The target is the UPF0751 protein DSY4013 from Desulfitobacterium hafniense.

Target sequence: MRIAIVGGQNHNQETYGKLLGKTGRVEIHFYDGIPKKHNKRNLEKLIKDVDLVIVILGACSHASMWDTKKAAKKCHKEVLFSRGIGISSIVKQIAGKLAYTA

Starting antibody Fv, with heavy chain (HC) and light chain (LC) each numbered sequentially: VH: QVQLVESGGGVVRPGRSLRLSCAASGFTFSDDDVNWVRQAPGKGLEWVAYIDDDGDYKYYRDSVKGRFTISRDDSKNTLYLQMNSLRTEDTAVYYCARERSYDDDDSDDPDDRPVWGLGTTVTVSS VL: DIVMTQSPLSLSVTPGEPASISCRSSQSLLDSDGKYYLDWYLQKPGHSPQLLIYLASNRDSGVPDRFSGSGSGTEYTLKISRVEAEDVGVYYCMQDYYAEETFGQGTKLEIK

Every structure and outcome here is computed rather than measured, with binding predicted from a model's score for the interface.

Round 1 changes D to E at HC position 54 and Y to T at LC position 37. The aspartate forms salt bridges with target K40 and K70, while the tyrosine lies against target H38 and hydrogen-bonds to R41. Predicted affinity is far lower, and the model cannot place the antibody reliably. Threonine probably lacks the ring's reach, though the longer acid may also fit poorly.

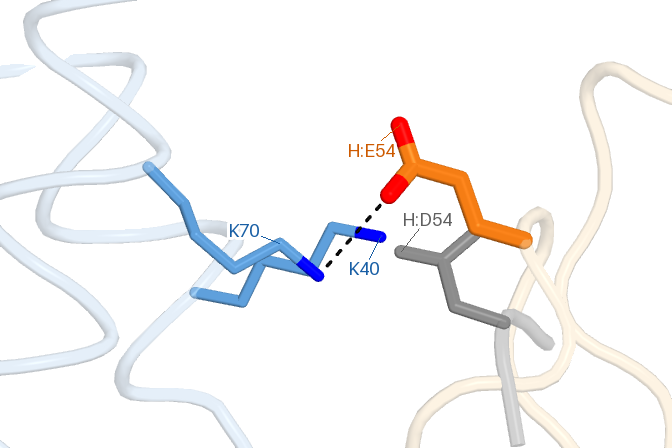
D to E at HC position 54, with the old side chain gray, the new one orange, and target K40 and K70 blue. These views use one predicted model apiece and draw its polar contacts as dashes; the text follows the consensus of the predictions, so the two can differ.

Round 2 makes two HC mutations: D to W at position 56, which pairs with target K70, and Y to E at position 102, which rests on target H38 and R41. The variant is inferior by the score. No dependable complex emerges, and losing either the charge pair or the aromatic surface could be responsible.

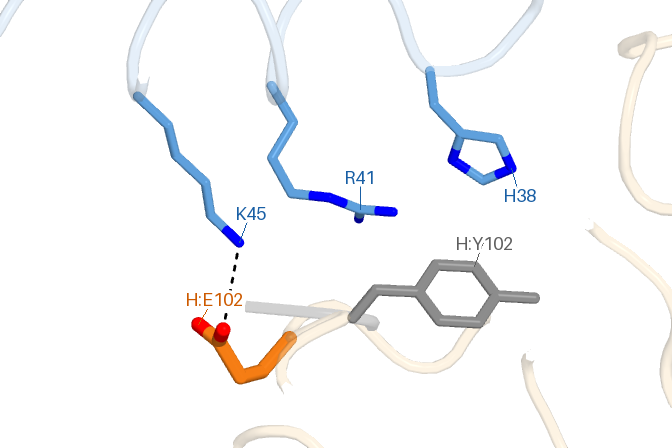
Y to E at HC position 102, with target H38, R41 and K45.

In round 3 we have E to Y at HC position 99 and S to L at LC position 32. The glutamate pairs with target K37, and the serine hydrogen-bonds to target Y31. By the score, this is far inferior. The binding geometry is uncertain, plausibly because two polar partners give way to bulkier groups.

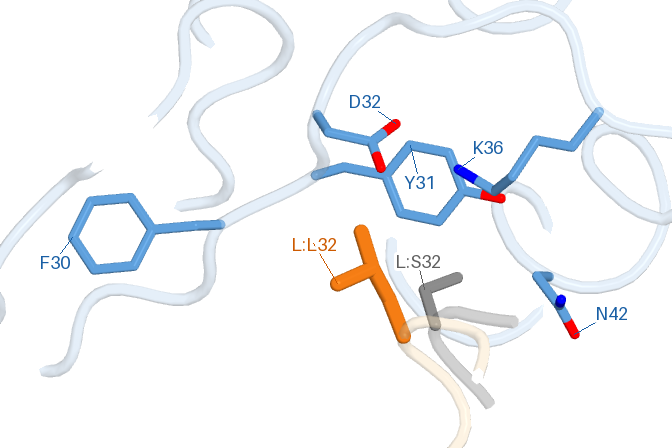
S to L at LC position 32, with target Y31, K36 and N42.

Round 4 brings Y to R at HC position 57 and Y to L at LC position 98. The HC tyrosine contacts target A63, W66 and D67, and the LC tyrosine leans on target K36. Predicted affinity is higher, making this the baseline. Arginine keeps a hydrogen bond to the backbone of target A63 and turns the one with D67 into a salt bridge, while leucine only grazes target P35 and K37. The added charge pair may explain the gain, but neither mutation is tested alone.

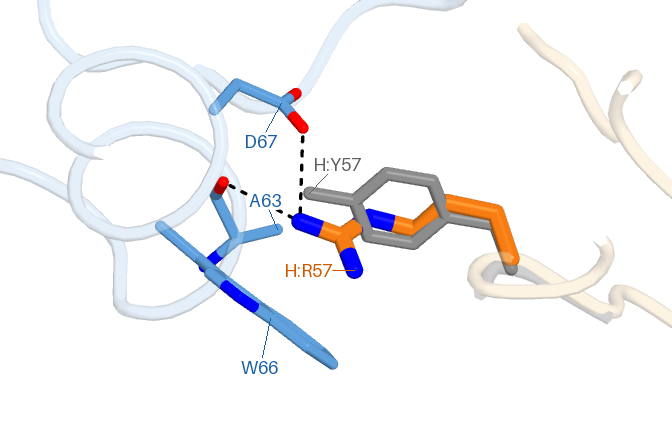
Y to R at HC position 57, with target A63, W66 and D67.

Round 5 alters two acids that both pair with target K37: E to D at HC position 99 and E to W at LC position 101. The score is about level, so the baseline stays. Aspartate keeps its bridge, tryptophan hardly reaches the lysine, and HC Y50 loses contact with it. Perhaps the remaining acids around that lysine suffice.

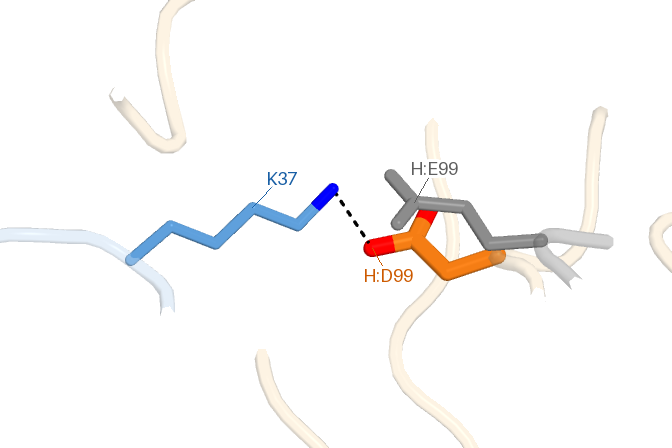
E to D at HC position 99, with target K37.

Round 6 takes R to N at HC position 57, the partner of target D67, and Y to P at LC position 37, beside target H38 and R41. The result is far inferior by the score, with no trustworthy pose. Asparagine cannot form a salt bridge, and proline removes the ring and may distort the loop.

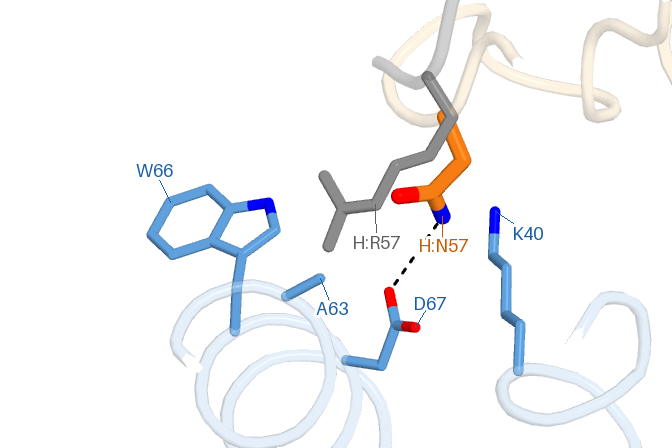
R to N at HC position 57, with target A63, W66 and D67.

Round 7 combines D to W at HC position 104, which has no lasting contact, with D to Y at LC position 31, which bridges to target K36. Predicted affinity is much lower. The antibody shifts: tryptophan meets target K48, K74 and C75, tyrosine meets target H38 and N39, and HC Y102 leaves target H38. The new contacts apparently cannot make up for the old arrangement.

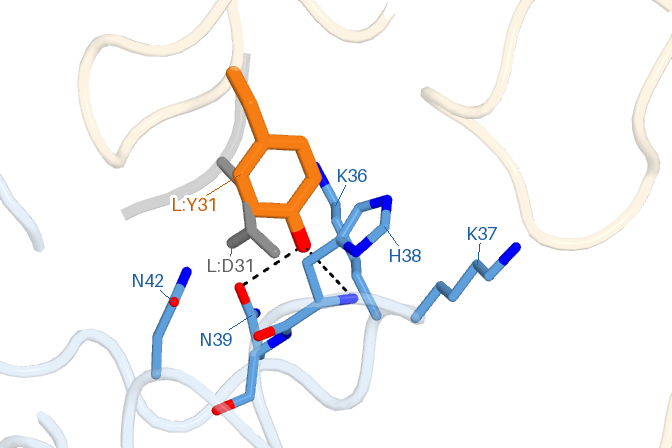
D to Y at LC position 31, with target K36, H38 and N39.

Round 8 makes two LC mutations: Y to T at position 37, which holds target H38 and R41, and L to D at position 98, which brushes target P35 and K37. This is far inferior by the score, and the model finds no convincing fit. Every variant lacking LC Y37 has now fared badly, suggesting that the ring matters, although it never changes alone.

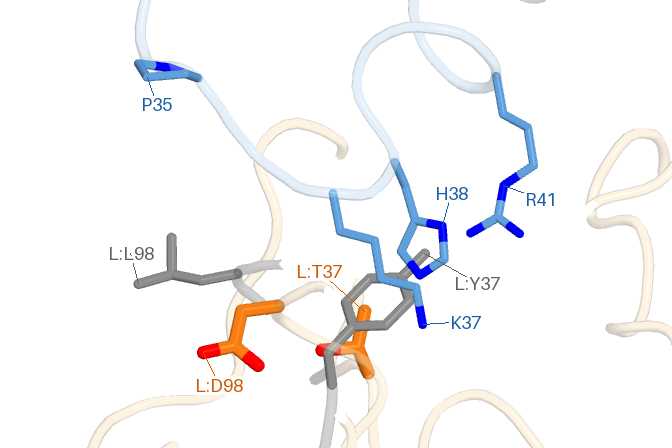
Y to T at LC position 37 and L to D at LC position 98, with target P35, K37, H38 and R41.

Round 9 changes D to Y at HC position 56 and D to W at LC position 31, the respective partners of target K70 and K36. Predicted affinity falls far below the baseline's. The complex is unresolved, likely because neutral rings cannot replace the charge these lysines attract.

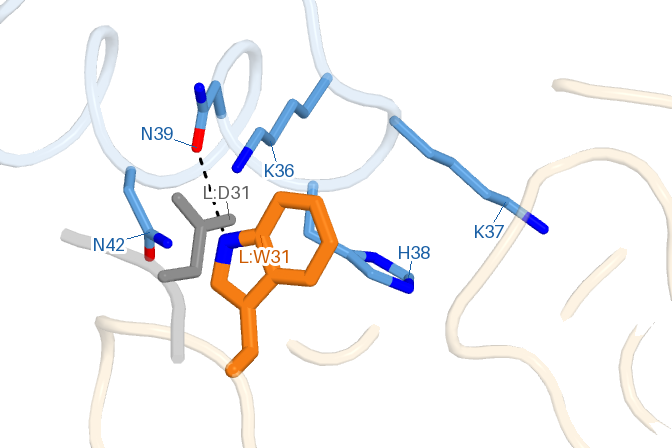
D to W at LC position 31, with target K36, H38 and N39.

Round 10 pairs E to D at HC position 99, bridged to target K37, with Y to L at LC position 97, which touches target K36 and bonds backbone to backbone with K37. Predicted affinity is essentially unchanged, and we keep the baseline. Those contacts all survive, presumably because the shorter acid still reaches and a backbone bond needs no ring.

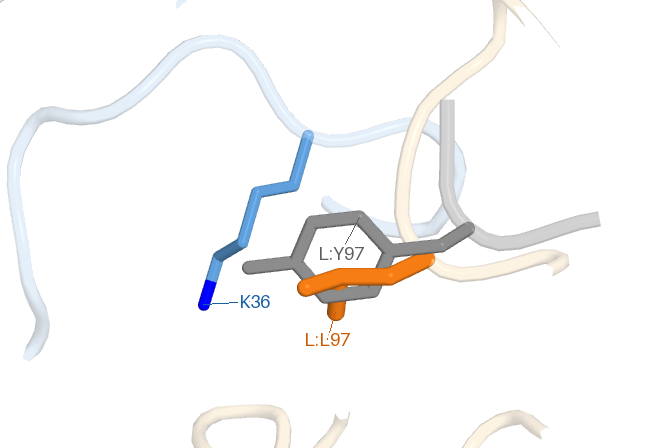
Y to L at LC position 97, with target K36.

Round 11 has R to H at HC position 57 and L to Y at LC position 98. The arginine contacts target A63, W66 and D67, and the leucine skims target P35 and K37. The pair is superior by the score and becomes the baseline. Histidine sits against target A63 and hydrogen-bonds to D67, tyrosine covers target I34 and K36, and HC D56 picks up target W66.

With the tyrosine restored, only HC H57 differs from the start, so the gain over the start belongs to it. A compact polar ring may suit this helix while leaving room for its neighbor.

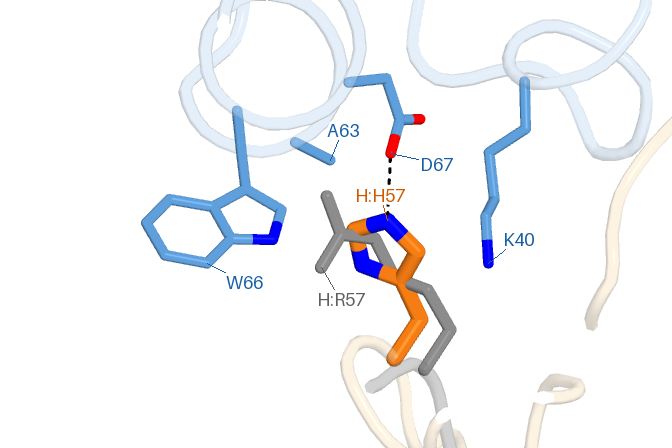
R to H at HC position 57, with target A63, W66 and D67.

Round 12 changes D to A at LC position 60, which has no stable target contact, and Y to L at LC position 97, next to target K36 and K37. Predicted affinity is lower. Leucine preserves those contacts and alanine adds none, so the mutated sites offer no clear explanation. Elsewhere, HC D56 lets go of target W66.

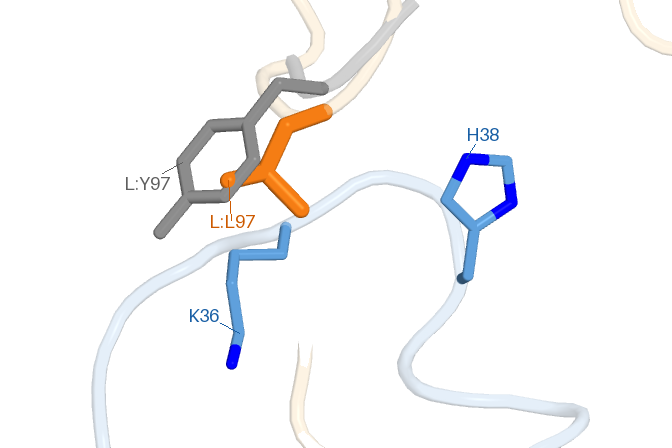
Y to L at LC position 97, with target K36 and H38.

Round 13 introduces D to N at LC position 33, which engages target R41 and N42, and D to E at LC position 96, which engages target K37 and H38. The score hardly moves, and the baseline stands. Glutamate keeps its bridge while asparagine makes only faint contact. HC D33 and HC D53 now pair with target R41, which may compensate.

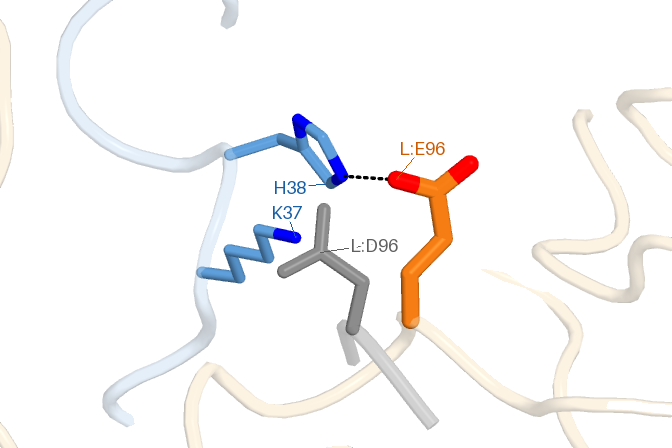
D to E at LC position 96, with target K37 and H38.

Round 14 takes S to Y at LC position 32, against target Y31, and Y to E at LC position 98, against target I34 and K36. By the score, the variant is inferior. The new tyrosine adds contact with target N42, but glutamate scarcely meets target K37. Lost packing at LC position 98 may contribute, though leucine there lost it too in the improved design of round 4.

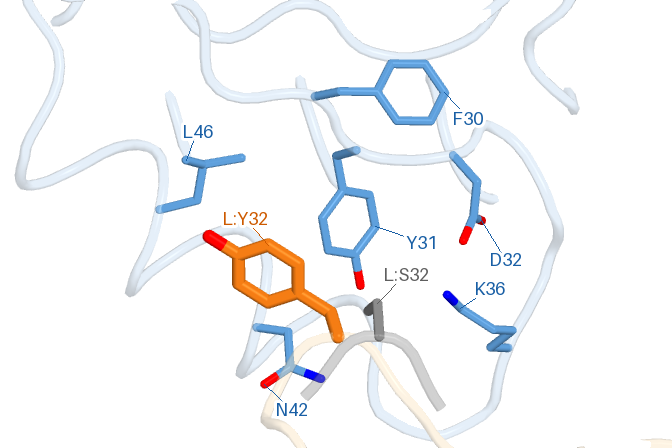
S to Y at LC position 32, with target Y31 and N42.

Round 15 changes H to F at HC position 57, which hydrogen-bonds to target D67, and Y to Q at LC position 97, which lies along target K36. Predicted affinity is much lower, with no reliable placement. Phenylalanine cannot make histidine's hydrogen bond, a plausible cause, though glutamine may share the blame.

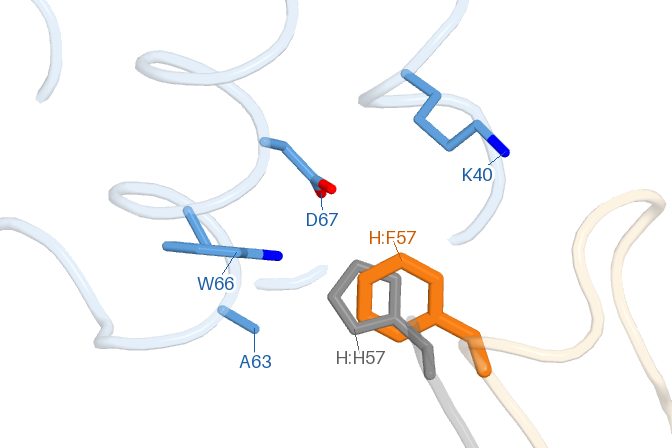
H to F at HC position 57, with target A63, W66 and D67.

Round 16 makes two HC mutations: E to D at position 99, paired with target K37, and P to A at position 114, which has no persistent contact. The design is slightly superior by the score and becomes the baseline. Aspartate retains the bridge and alanine gains no partner, so contacts do not explain the small gain. Altered loop flexibility is one possibility.

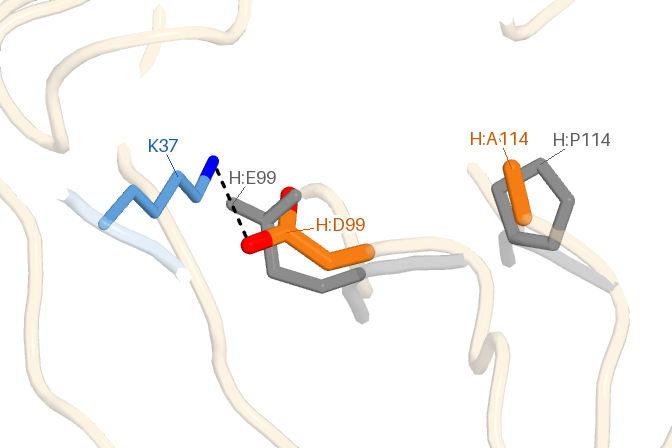
E to D at HC position 99 and P to A at HC position 114, with target K37.

Round 17 changes Y to T at HC position 50, which flanks target K37, and D to T at LC position 31, which bridges to target K36. Predicted affinity is far lower, and the pose is uncertain. Threonine probably replaces neither the ring's surface nor the acid's charge.

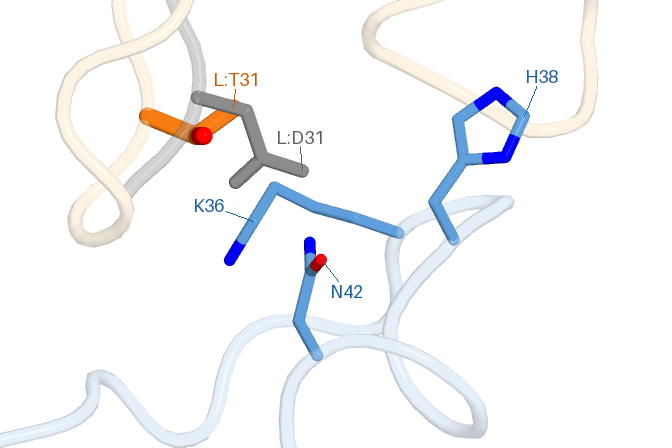
D to T at LC position 31, with target K36, H38 and N42.

The best design is the one from round 16. It carries Y to H at position 57, E to D at position 99 and P to A at position 114, all on HC. Its predicted affinity is far higher than the start's, and its interface is modelled with moderate confidence.

Final sequence: VH: QVQLVESGGGVVRPGRSLRLSCAASGFTFSDDDVNWVRQAPGKGLEWVAYIDDDGDHKYYRDSVKGRFTISRDDSKNTLYLQMNSLRTEDTAVYYCARDRSYDDDDSDDPDDRAVWGLGTTVTVSS VL: DIVMTQSPLSLSVTPGEPASISCRSSQSLLDSDGKYYLDWYLQKPGHSPQLLIYLASNRDSGVPDRFSGSGSGTEYTLKISRVEAEDVGVYYCMQDYYAEETFGQGTKLEIK

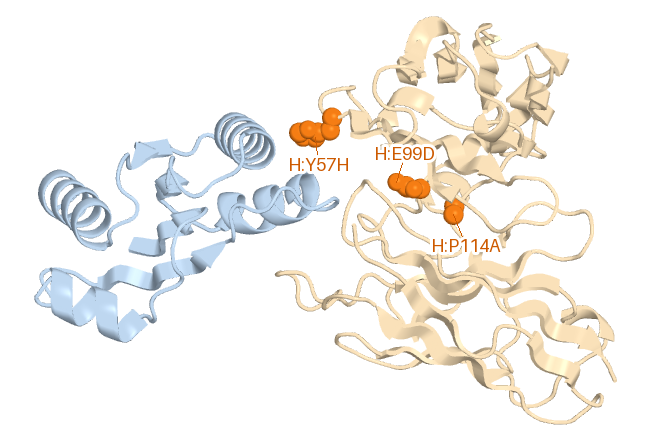
The final complex, with the target pale blue, the binder pale orange and side chains that differ from the start as orange spheres.

So what does this target want? The predictions favor acids facing its lysines: HC D52, D53, D54 and D56 for target K40 and K70, LC D31 for target K36, and HC D99 and LC D96 for target K37. They favor tyrosines along target residues 34 to 41, supplied by HC Y50, HC Y102, LC Y37 and LC Y98. At HC position 57, they prefer histidine, which can hydrogen-bond to target D67.

LC positions 33 and 101 appear more forgiving. Although the evidence comes from paired mutations, the predictions argue against replacing HC D56 or LC D31 with neutral side chains, removing the rings of HC Y50, HC Y102 or LC Y37, and placing phenylalanine or asparagine at HC position 57.